Client: The target is 2-dehydro-3-deoxyphosphogluconate aldolase from Candidatus Marsarchaeota: MQKIIVPVITPFDTSGKVDTEKLKKHVSNLLEKGVDAIFLAGTTGLGPMLSFREKKEMLDALCGVTQKIIFQIGELNLENVLTLAKEAKDYSIIGVASYPPYYFPNLPERWVLSYYEKIYAAYEHPIYVYNYPLATGFNVTPSVLKQLGENVVKGIKNTMNDLAQSLEYKYLLPKLEVYTGSDTLIVSSFASALDGVVSGAGNYVPHLLVKIRELLKEHKTQDALKVQSLVTKLTQLSKKYGSLSANYVLTEELMGYDVGVPREPIFYLDEQQRFSLKSEIRELIRENELAQSALFR

The starting design is a minibinder of 78 residues: DAKIESMKSALEFAKEFKKWLKENGNDDDDLSKEDKDDFLDVVKGYLAFLRLMLAAYTDEEEREEIRELMRQFEELLN

Structure prediction before any mutation:
């Protein structure tokens, strides 16, 4: 069954500290809505802003709720990465993940290979690769992934608008789990021979992602595209206001509970911006309910 | 062959996507432009994958099925 994975928002309090109680509540609600796994400390979760100690604290808190966790451990300080990998090896989680070393673009392929090989040696289980060339300056191509091999790599999250590269991973490494990381390609990912999605929109509309998957299983492609269009419109609203901050407002509004605030320098939207965004969300939902009602009747 | 059958399913999806764009598209809407760009990326992605398959496959009957799928995906770009 194709999986819905959510790169979970990290709740912070107003002093910028991780709020693990709100994190546990949000994850519990996502799982109840049909989300299959959590991608912890990813981009949407502000992972680059978290210390390795904070990542471990979050993992420990969530392991009291679920074992359905892919734990993102990557950062520039390799010693910290390897410490987390070693500490995670005895956990019953799905696995650890890392994007390649970032900030320094166009690193030699052999350094990226060595990076993942060191993580594998420390973790002692197959790992997930997180490919995000726009953010990292390195594209983990199918050739690079094949050189690591299927004994080292269990899966990949591919965050790029390149369905061809996602399909090529699957062609070259048939046992590899391949997930797309784009909120606008959810319907396309489920319609393909891919293993599912890692979707930031899953924080605020997890039920729509489940609906898309179910509609495609029922061969109701037109209806699935209609639901995808609503997801796309919500992500465009998020981008309009600055998605890393706006996702907190979208989640609060659409899930109905407080998920904290982002950590600076990801500045929380001011009161007027939050009011405007909430108003636009409500109008968008109203417009789409009317249109969808006509199609479903 | 499982990959060929997967691409036949992908073609049916792409045809439905194009139909959806025709029935729900609005050229003055930023969302409609995003949906059109997504459609183009999807079709081009499947075509690129079919080219990889054609380069690797040796059975002539399967190669002809791949070529026919490619032709039909290319038609969607018109």
């Amino acid at each position: 069954m194709q999986k819905i994975i959510v790169p979970v928002i990290t709740p912070f309090d107003t002093s910028g500290k991780v709020d693990t109680e709100k994190l546990k509540k949000h994850v519990s609600n996502l799982l109840e809505k049909g989300v299959d796994a959590i991608f912890l400390a990813g981009t949407t979760g502000l992972g680059p802003m978290l210390s390795f100690r904070e990542k471990k604290e979050m993992l420990d808190a969530l392991c009291g709720v679920t074992q359905k966790i892919i734990f993102q451990i990557g950062e520039l300080n390799l010693e910290n990465v390897l410490t987390l990998a070693k500490e995670a090896k005895d956990y019953s989680i799905i696995g650890v993940a890392s994007y390649p070393p970032y900030y320094f673009p166009n690193l030699p392929e052999r350094w990226v290979l060595s990076y993942y090989e060191k993580i594998y040696a420390a973790y002692e289980h197959p790992i997930y690769v997180y490919n995000y060339p726009l953010a990292t300056g390195f594209n983990v191509t199918p050739s690079v992934l094949k050189q690591l091999g299927e004994n080292v790599v269990k899966g990949i999250k591919n965050t790029m608008n390149d369905l061809a590269q996602s399909l090529e991973y699957k062609y070259l490494l048939p046992k590899l789990e391949v997930y797309t990381g784009s909120d606008t390609l959810i319907v396309s990912s489920f319609a393909s021979a891919l293993d599912g999605v890692v979707s930031g929109a899953g924080n605020y509309v997890p039920h729509l992602l489940v609906k898309i998957r179910e509609l495609l299983k029922e061969h109701k492609t037109q209806d699935a595209l209609k639901v995808q269009s609503l997801v796309t419109k919500l992500t465009q609203l998020s981008k309009k206001y600055g998605s890393l901050s706006a996702n907190y407002v979208l989640t609060e509004e659409l899930m109905g509970y407080d998920v904290g605030v982002p950590r600076e320098p990801i500045f929380y939207l001011d009161e007027q911006q939050r009011f405007s965004l909430k108003s636009e969300i409500r109008e968008l939902i109203r417009e789409n309910e009317l249109a969808q009602s006509a199609l479903f009747r | 062959d499982a990959k060929i059958e997967s691409m036949k399913s992908a073609l049916e999806f792409a045809k439905e996507f194009k139909k959806w764009l025709k029935e729900n598209g609005n050229d003055d809407d930023d969302l409609s432009k995003e949906d059109k760009d997504d459609f183009l990326d999807v079709v081009k992605g499947y075509l690129a994958f079919l080219r990889l398959m054609l380069a690797a496959y040796t059975d002539e009957e399967e190669r002809e099925e791949i070529r026919e799928l490619m032709r039909q995906f290319e038609e969607l770009l018109n």

Where do they meet?

Consultant: The site is mostly helical. The binder's first helix lays Phe13, Phe17 and Trp20 around target Leu225, while its second helix reaches target Leu163, Leu167 and Tyr171 at one end and Lys233 and Gln236 at the other. All structures and binding outcomes here are computed, not measured. Each step is compared with the baseline, the best design so far, and its mutations carry forward only if it improves on that design.

Client: What does p.Asp41Gln do? Asp41, in the binder's second helix, only grazes target Asn161.

Consultant: Predicted binding is about the same, so the baseline stands. Gln41 brushes target Asn161 and Asp162, probably too lightly to matter in this setting.

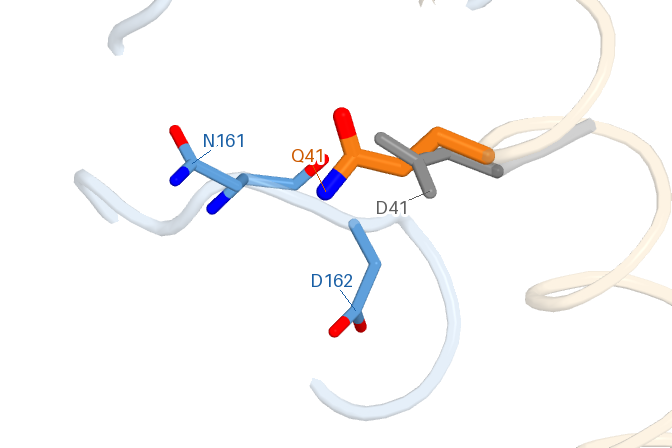
The p.Asp41Gln mutation, with the old side chain in gray, the new one in orange, and target Asn161 and Asp162 in blue. Throughout, dashed lines are the polar contacts of just the one model drawn; a bond that most other predictions lack is treated as absent in the text.

Client: And p.Phe13Tyr? Binder Phe13 rests against target Val187, Ser188, Ala191, Thr221 and Leu225.

Consultant: The variant is predicted to bind about as tightly as the baseline. Tyrosine keeps most of that packing, loses target Leu225 and hydrogen-bonds to Ser188. The gain and loss may cancel.

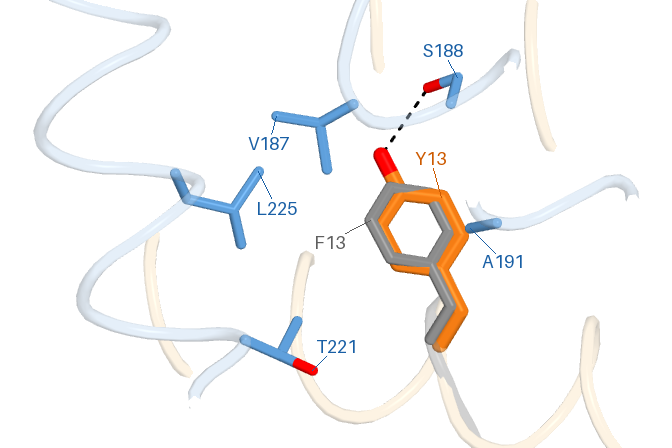
The p.Phe13Tyr mutation beside target Val187, Ser188, Ala191, Thr221 and Leu225.

Client: Further along the first helix, Trp20 covers target Gln222, Leu225, Lys226 and Ser229. What about p.Trp20Thr?

Consultant: It is predicted to bind more weakly. Threonine reaches only target Leu225, and binder Glu16 loses its backbone hydrogen bond with target Gln222. A small side chain apparently cannot replace the broad indole ring.

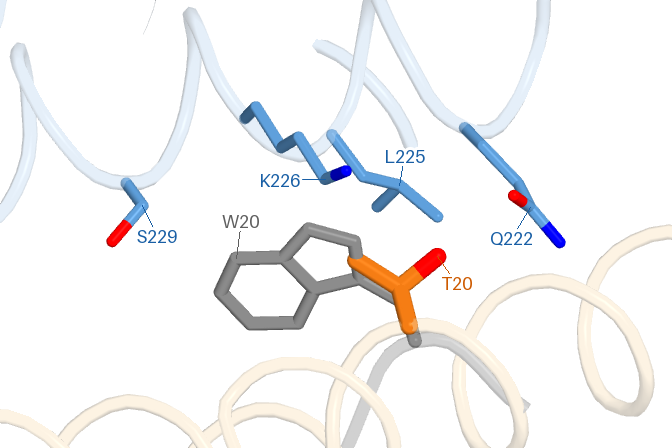
The p.Trp20Thr mutation with target Gln222, Leu225, Lys226 and Ser229.

Client: How does p.Trp20Ile fare against that same patch?

Consultant: This variant is predicted to bind far more weakly. Isoleucine meets target Gln222 and Leu225, but binder Glu16 no longer hydrogen-bonds to Gln222 at all. Hydrophobicity alone seems insufficient; the ring's shape may also help seat the neighboring polar contacts.

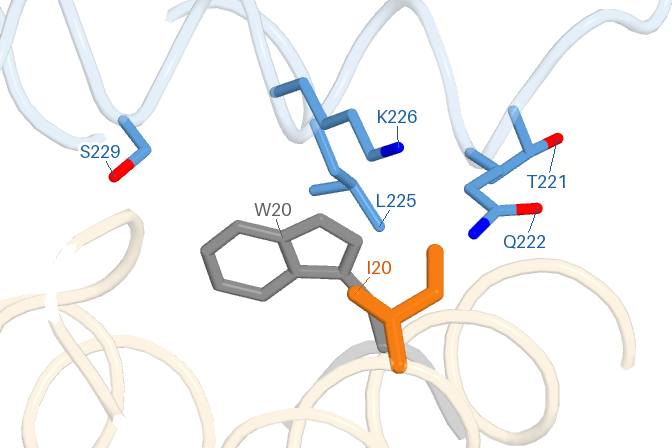
The p.Trp20Ile mutation with target Thr221, Gln222, Leu225, Lys226 and Ser229.

Client: Next is p.Phe13Asn+p.Glu34Ala+p.Asp35Leu. Phe13 occupies the patch around target Val187. In the second helix, Glu34 skims target Thr184, Thr232 and Gln236, and Asp35 skims Ser229 and Thr232.

Consultant: Together they give a design predicted to bind far more weakly. Asn13 packs only against target Ala191 and hydrogen-bonds to Thr221, while binder Ala34 and Leu35 make glancing contacts. Elsewhere, binder Leu52 replaces Lys3 against target Tyr171, and contacts with target Lys226 and Ser192 disappear. Losing the aromatic ring is a plausible cause, but this step cannot separate the mutations.

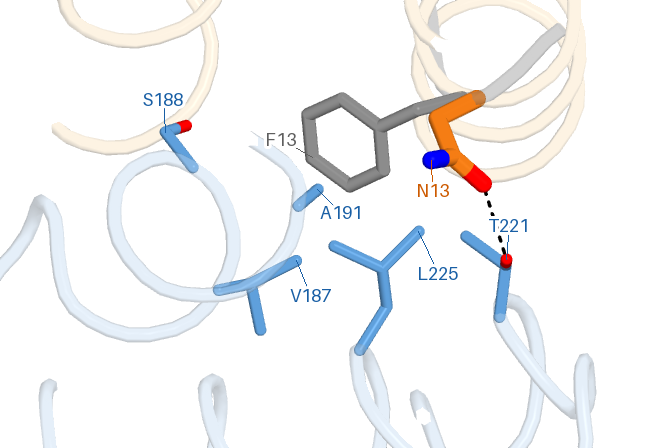
The p.Phe13Asn mutation among target Val187, Ser188, Ala191, Thr221 and Leu225.

Client: What about p.Phe13Trp+p.Leu31Ser+p.Asp38Glu? Besides that same phenylalanine, it changes the second helix's Leu31, which lies against target Lys233 and Gln236, and Asp38, which just reaches Thr184 and Leu185.

Consultant: It too is predicted to bind far more weakly. Trp13 loses target Thr221 and Leu225. Ser31 keeps target Lys233 and makes a backbone hydrogen bond with Gln236, while Glu38 packs against target Leu185 and hydrogen-bonds to Ser188. The new polar contacts may not repay the lost packing, though no single mutation can be blamed.

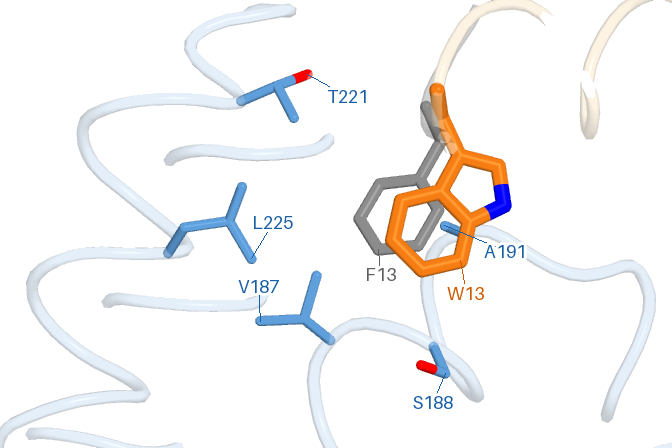
The p.Phe13Trp mutation among target Val187, Ser188, Ala191, Thr221 and Leu225.

Client: Tyr46, in the second helix, lies on target Leu163 and Leu167 and hydrogen-bonds to Ser192. What happens with p.Tyr46Ala?

Consultant: Predicted binding is essentially unchanged. Ala46 has no lasting contact with the target, but binder Glu34 settles against target Thr184. Binder Asp41 hydrogen-bonds to the backbone of target Leu163, although it also nears the like-charged Asp162. These adjustments may offset the missing ring.

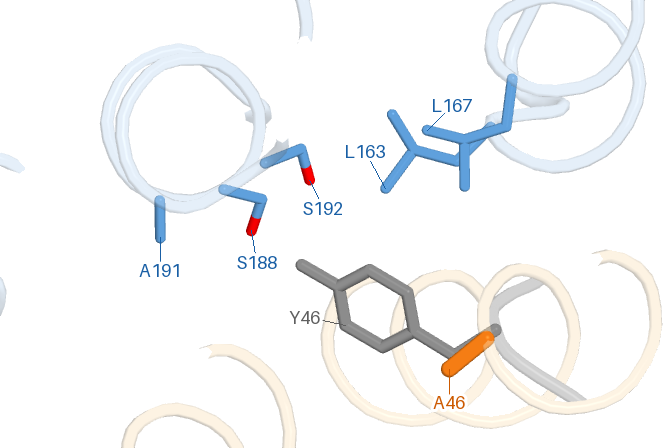
The p.Tyr46Ala mutation near target Leu163, Leu167 and Ser192.

Client: And p.Tyr46Gly, removing that side chain altogether?

Consultant: Again, it is predicted to bind about as tightly. Gly46 grazes target Leu167, binder Glu34 meets target Thr184, and binder Asp41 presses against target Asp162 despite their shared charge. Both substitutions suggest that the tyrosine is dispensable, however well connected it looks.

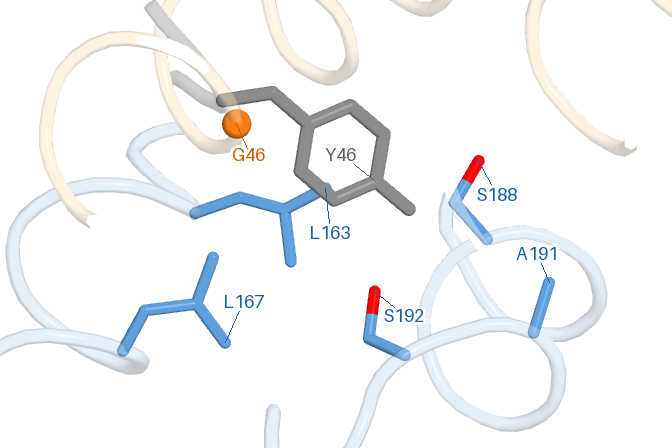
The p.Tyr46Gly mutation near target Leu163, Leu167 and Ser192.

Client: What of p.Asn24Trp? Asn24, in the first helix, lightly touches target Lys226.

Consultant: The design is predicted to bind more weakly. Trp24 packs against target Leu295, outside the main site. The contacts do not explain the decline.

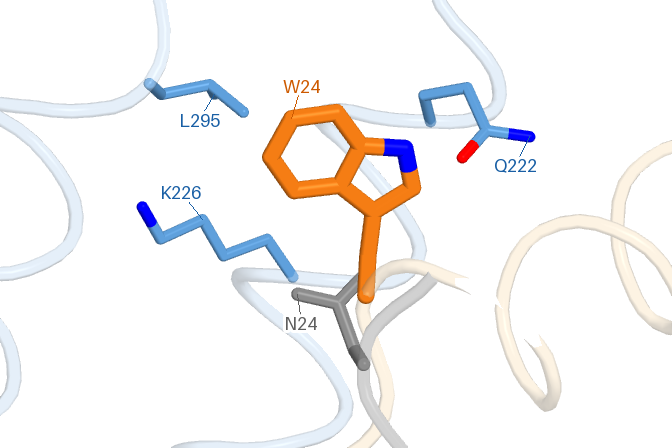
The p.Asn24Trp mutation with target Gln222, Lys226 and Leu295.

Client: How about p.Trp20Asp, where the indole spans target Gln222, Leu225, Lys226 and Ser229?

Consultant: That is predicted to bind far more weakly. Its placement on the target is too uncertain to assign contacts. As with threonine and isoleucine, the missing ring is the likely problem, and a charge beside target Leu225 could add to it.

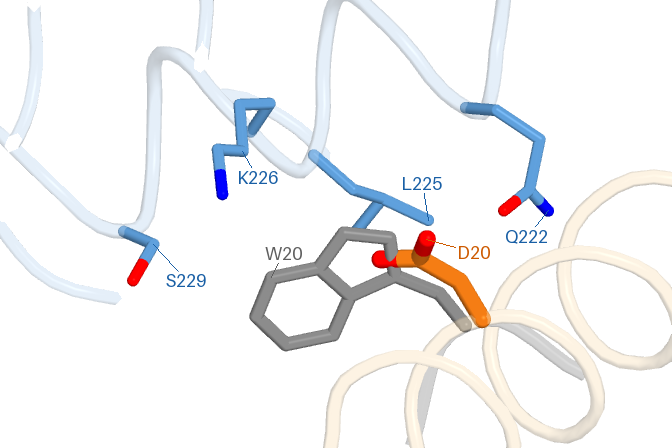
The p.Trp20Asp variant laid onto the earlier design's pose, with target Gln222, Leu225, Lys226 and Ser229.

Client: Then comes p.Ser6Arg+p.Glu16Asp+p.Asn26Asp. In the first helix, Ser6 grazes target Ala193, and Glu16 rests on target Thr221 and hydrogen-bonds to Gln222. Asn26, in a binder loop, has no consistent target partner.

Consultant: The combination is predicted to bind far more weakly. Arg6 brushes target Ser192 and Ala193, and Asp26 remains unengaged. Asp16 keeps target Thr221 and the backbone hydrogen bond with Gln222, but loses the side-chain bond. That loss or the added charges could contribute; this step does not distinguish them.

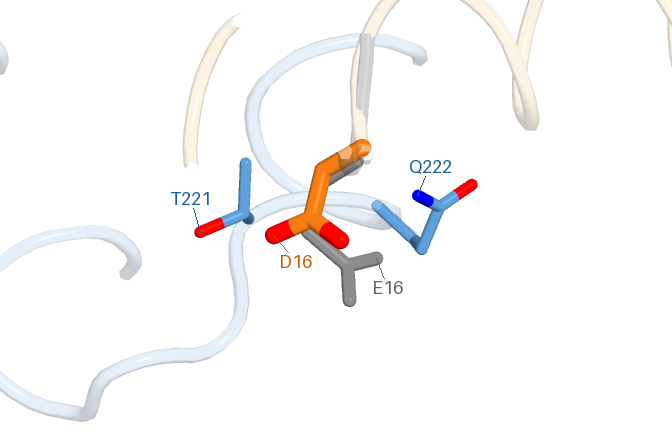
The p.Glu16Asp mutation beside target Thr221 and Gln222.

Client: Val42, in the second helix, sits just within reach of target Leu163, Leu185 and Ser188. What does p.Val42Met do?

Consultant: With methionine, the design is predicted to bind more weakly. Met42 packs against target Leu163 and Ser188, but binder Trp20 loses target Lys226. Perhaps the longer side chain shifts how the binder sits.

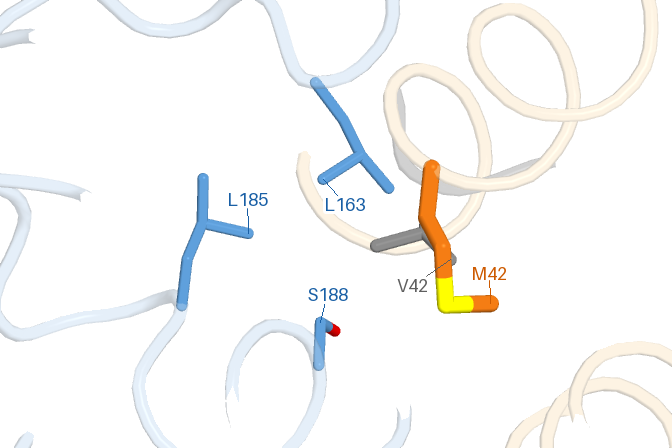
The p.Val42Met mutation with target Leu163, Leu185 and Ser188.

Client: And p.Asp38Ala, at the aspartate that skims target Thr184 and Leu185?

Consultant: It is predicted to bind more tightly and becomes the baseline. Ala38 merely brushes target Thr184, so new packing does not explain the gain. It may spare the cost of stripping water from a carboxylate that has no good partner.

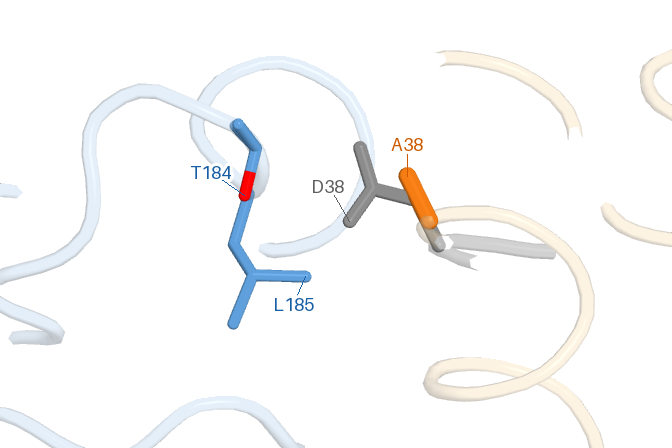
The p.Asp38Ala mutation beside target Thr184 and Leu185.

Client: On that baseline, what about p.Asp41Gln+p.Tyr46Gly+p.Phe49Ile, all in the second helix? Asp41 grazes target Asn161 and Asp162, Tyr46 contacts target Leu163, Leu167 and Ser192, and Phe49 lies on target Leu167, Glu168 and Tyr171.

Consultant: This design is predicted to bind more tightly, so all three mutations join Ala38 in the baseline. Gln41 packs against target Asn161 and hydrogen-bonds to the backbones of Asn161 and Leu163. Gly46 skims target Leu167, and Ile49 keeps the phenylalanine's partners. Binder Met53 gains target Tyr171, while binder Phe13 loses target Leu225.

Smaller side chains may let a neutral amide settle against the target loop bearing acidic Asp162. Gln41 and Gly46 each changed little in the starting design, and Ile49 never appears alone, so the credit belongs to the combination.

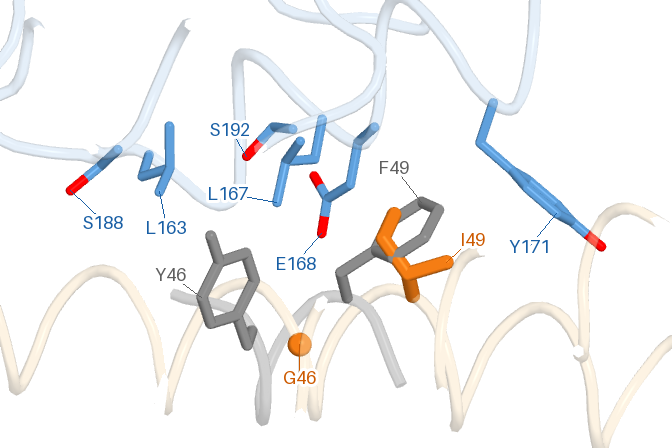
The p.Phe49Ile and p.Tyr46Gly mutations with target Leu163, Leu167, Glu168, Tyr171 and Ser192.

Client: What does p.Glu16Asp do by itself? Glu16 still engages target Thr221 and Gln222.

Consultant: Predicted binding hardly moves, and Glu16 stays. Aspartate again loses the side-chain hydrogen bond to target Gln222 while keeping the backbone bond and the Thr221 packing. The lost bond thus seems dispensable here. The earlier decline may have depended on the accompanying mutations, though the baseline differs.

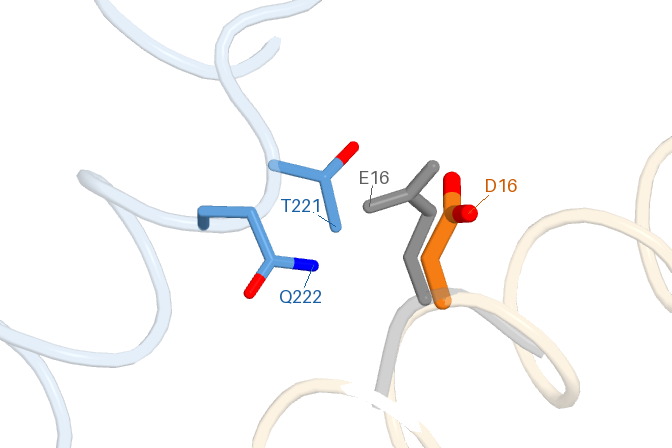
The p.Glu16Asp mutation with target Thr221 and Gln222.

Client: And p.Asp35Met? In this baseline, binder Asp35 hydrogen-bonds to target Ser229.

Consultant: The variant is predicted to bind more tightly, and Met35 is kept. It packs against target Gln228 and Ser229. Binder Leu31 also gains target Ser229, and binder Asp30 forms a backbone hydrogen bond with target Gln236. A flexible, uncharged side chain probably fits along this helix better than a carboxylate, since even polar residues offer carbon surfaces for packing.

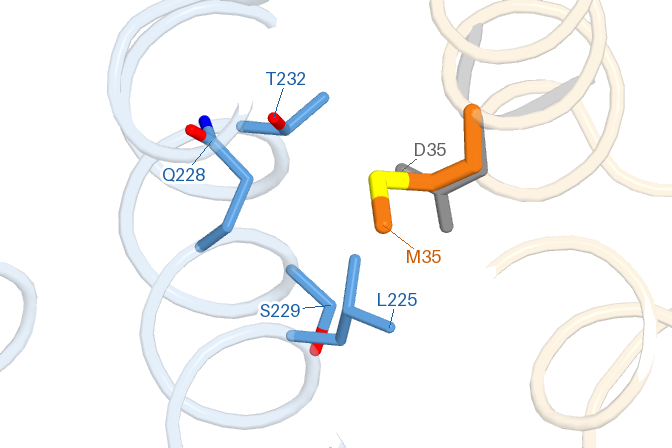
The p.Asp35Met mutation with target Leu225, Gln228, Ser229 and Thr232.

Client: Which design is best overall?

Consultant: The one carrying p.Asp35Met+p.Asp38Ala+p.Asp41Gln+p.Tyr46Gly+p.Phe49Ile, which is predicted to bind far more tightly than the start: DAKIESMKSALEFAKEFKKWLKENGNDDDDLSKEMKDAFLQVVKGGLAILRLMLAAYTDEEEREEIRELMRQFEELLN

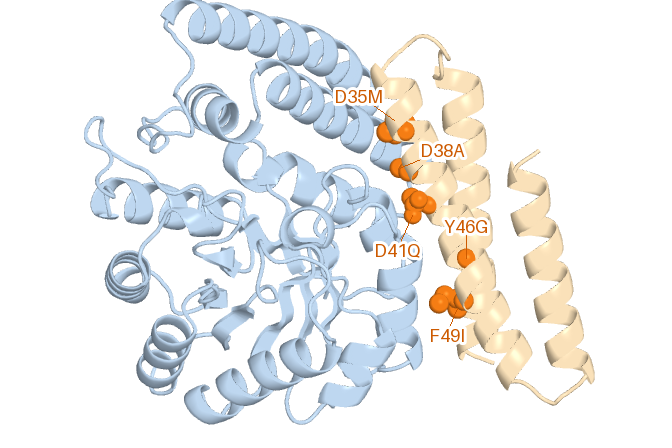
The whole final complex, with the target in pale blue, the binder in pale orange, and side chains that differ from the start as orange spheres.

Client: So what does this target want from a binder?

Consultant: On the binder's first helix, the predictions favor Trp20 across target Gln222, Leu225 and Ser229, and phenylalanine or tyrosine at position 13 against target Val187, Ser188 and Ala191. Binder Phe17 also covers target Leu225, and either glutamate or aspartate serves at position 16.

On the second helix, they favor methionine at 35 and a small, uncharged alanine at 38. They also favor Gln41, Gly46 and Ile49 as a set, with the amide bonding to target backbone and the isoleucine joining binder Leu52 and Met53 around target Tyr171. The modelled interface includes Leu31 packing and a salt bridge from binder Glu34 to target Lys239, although no step isolates their value.

The predictions argue against replacing Trp20 with smaller residues, adding bulk at positions 24 or 42, and keeping aspartate at 35 or 38. Extra contacts alone are a poor guide: this site appears to prefer well-fitted aromatic rings on the first helix and fewer acidic side chains along the middle of the second.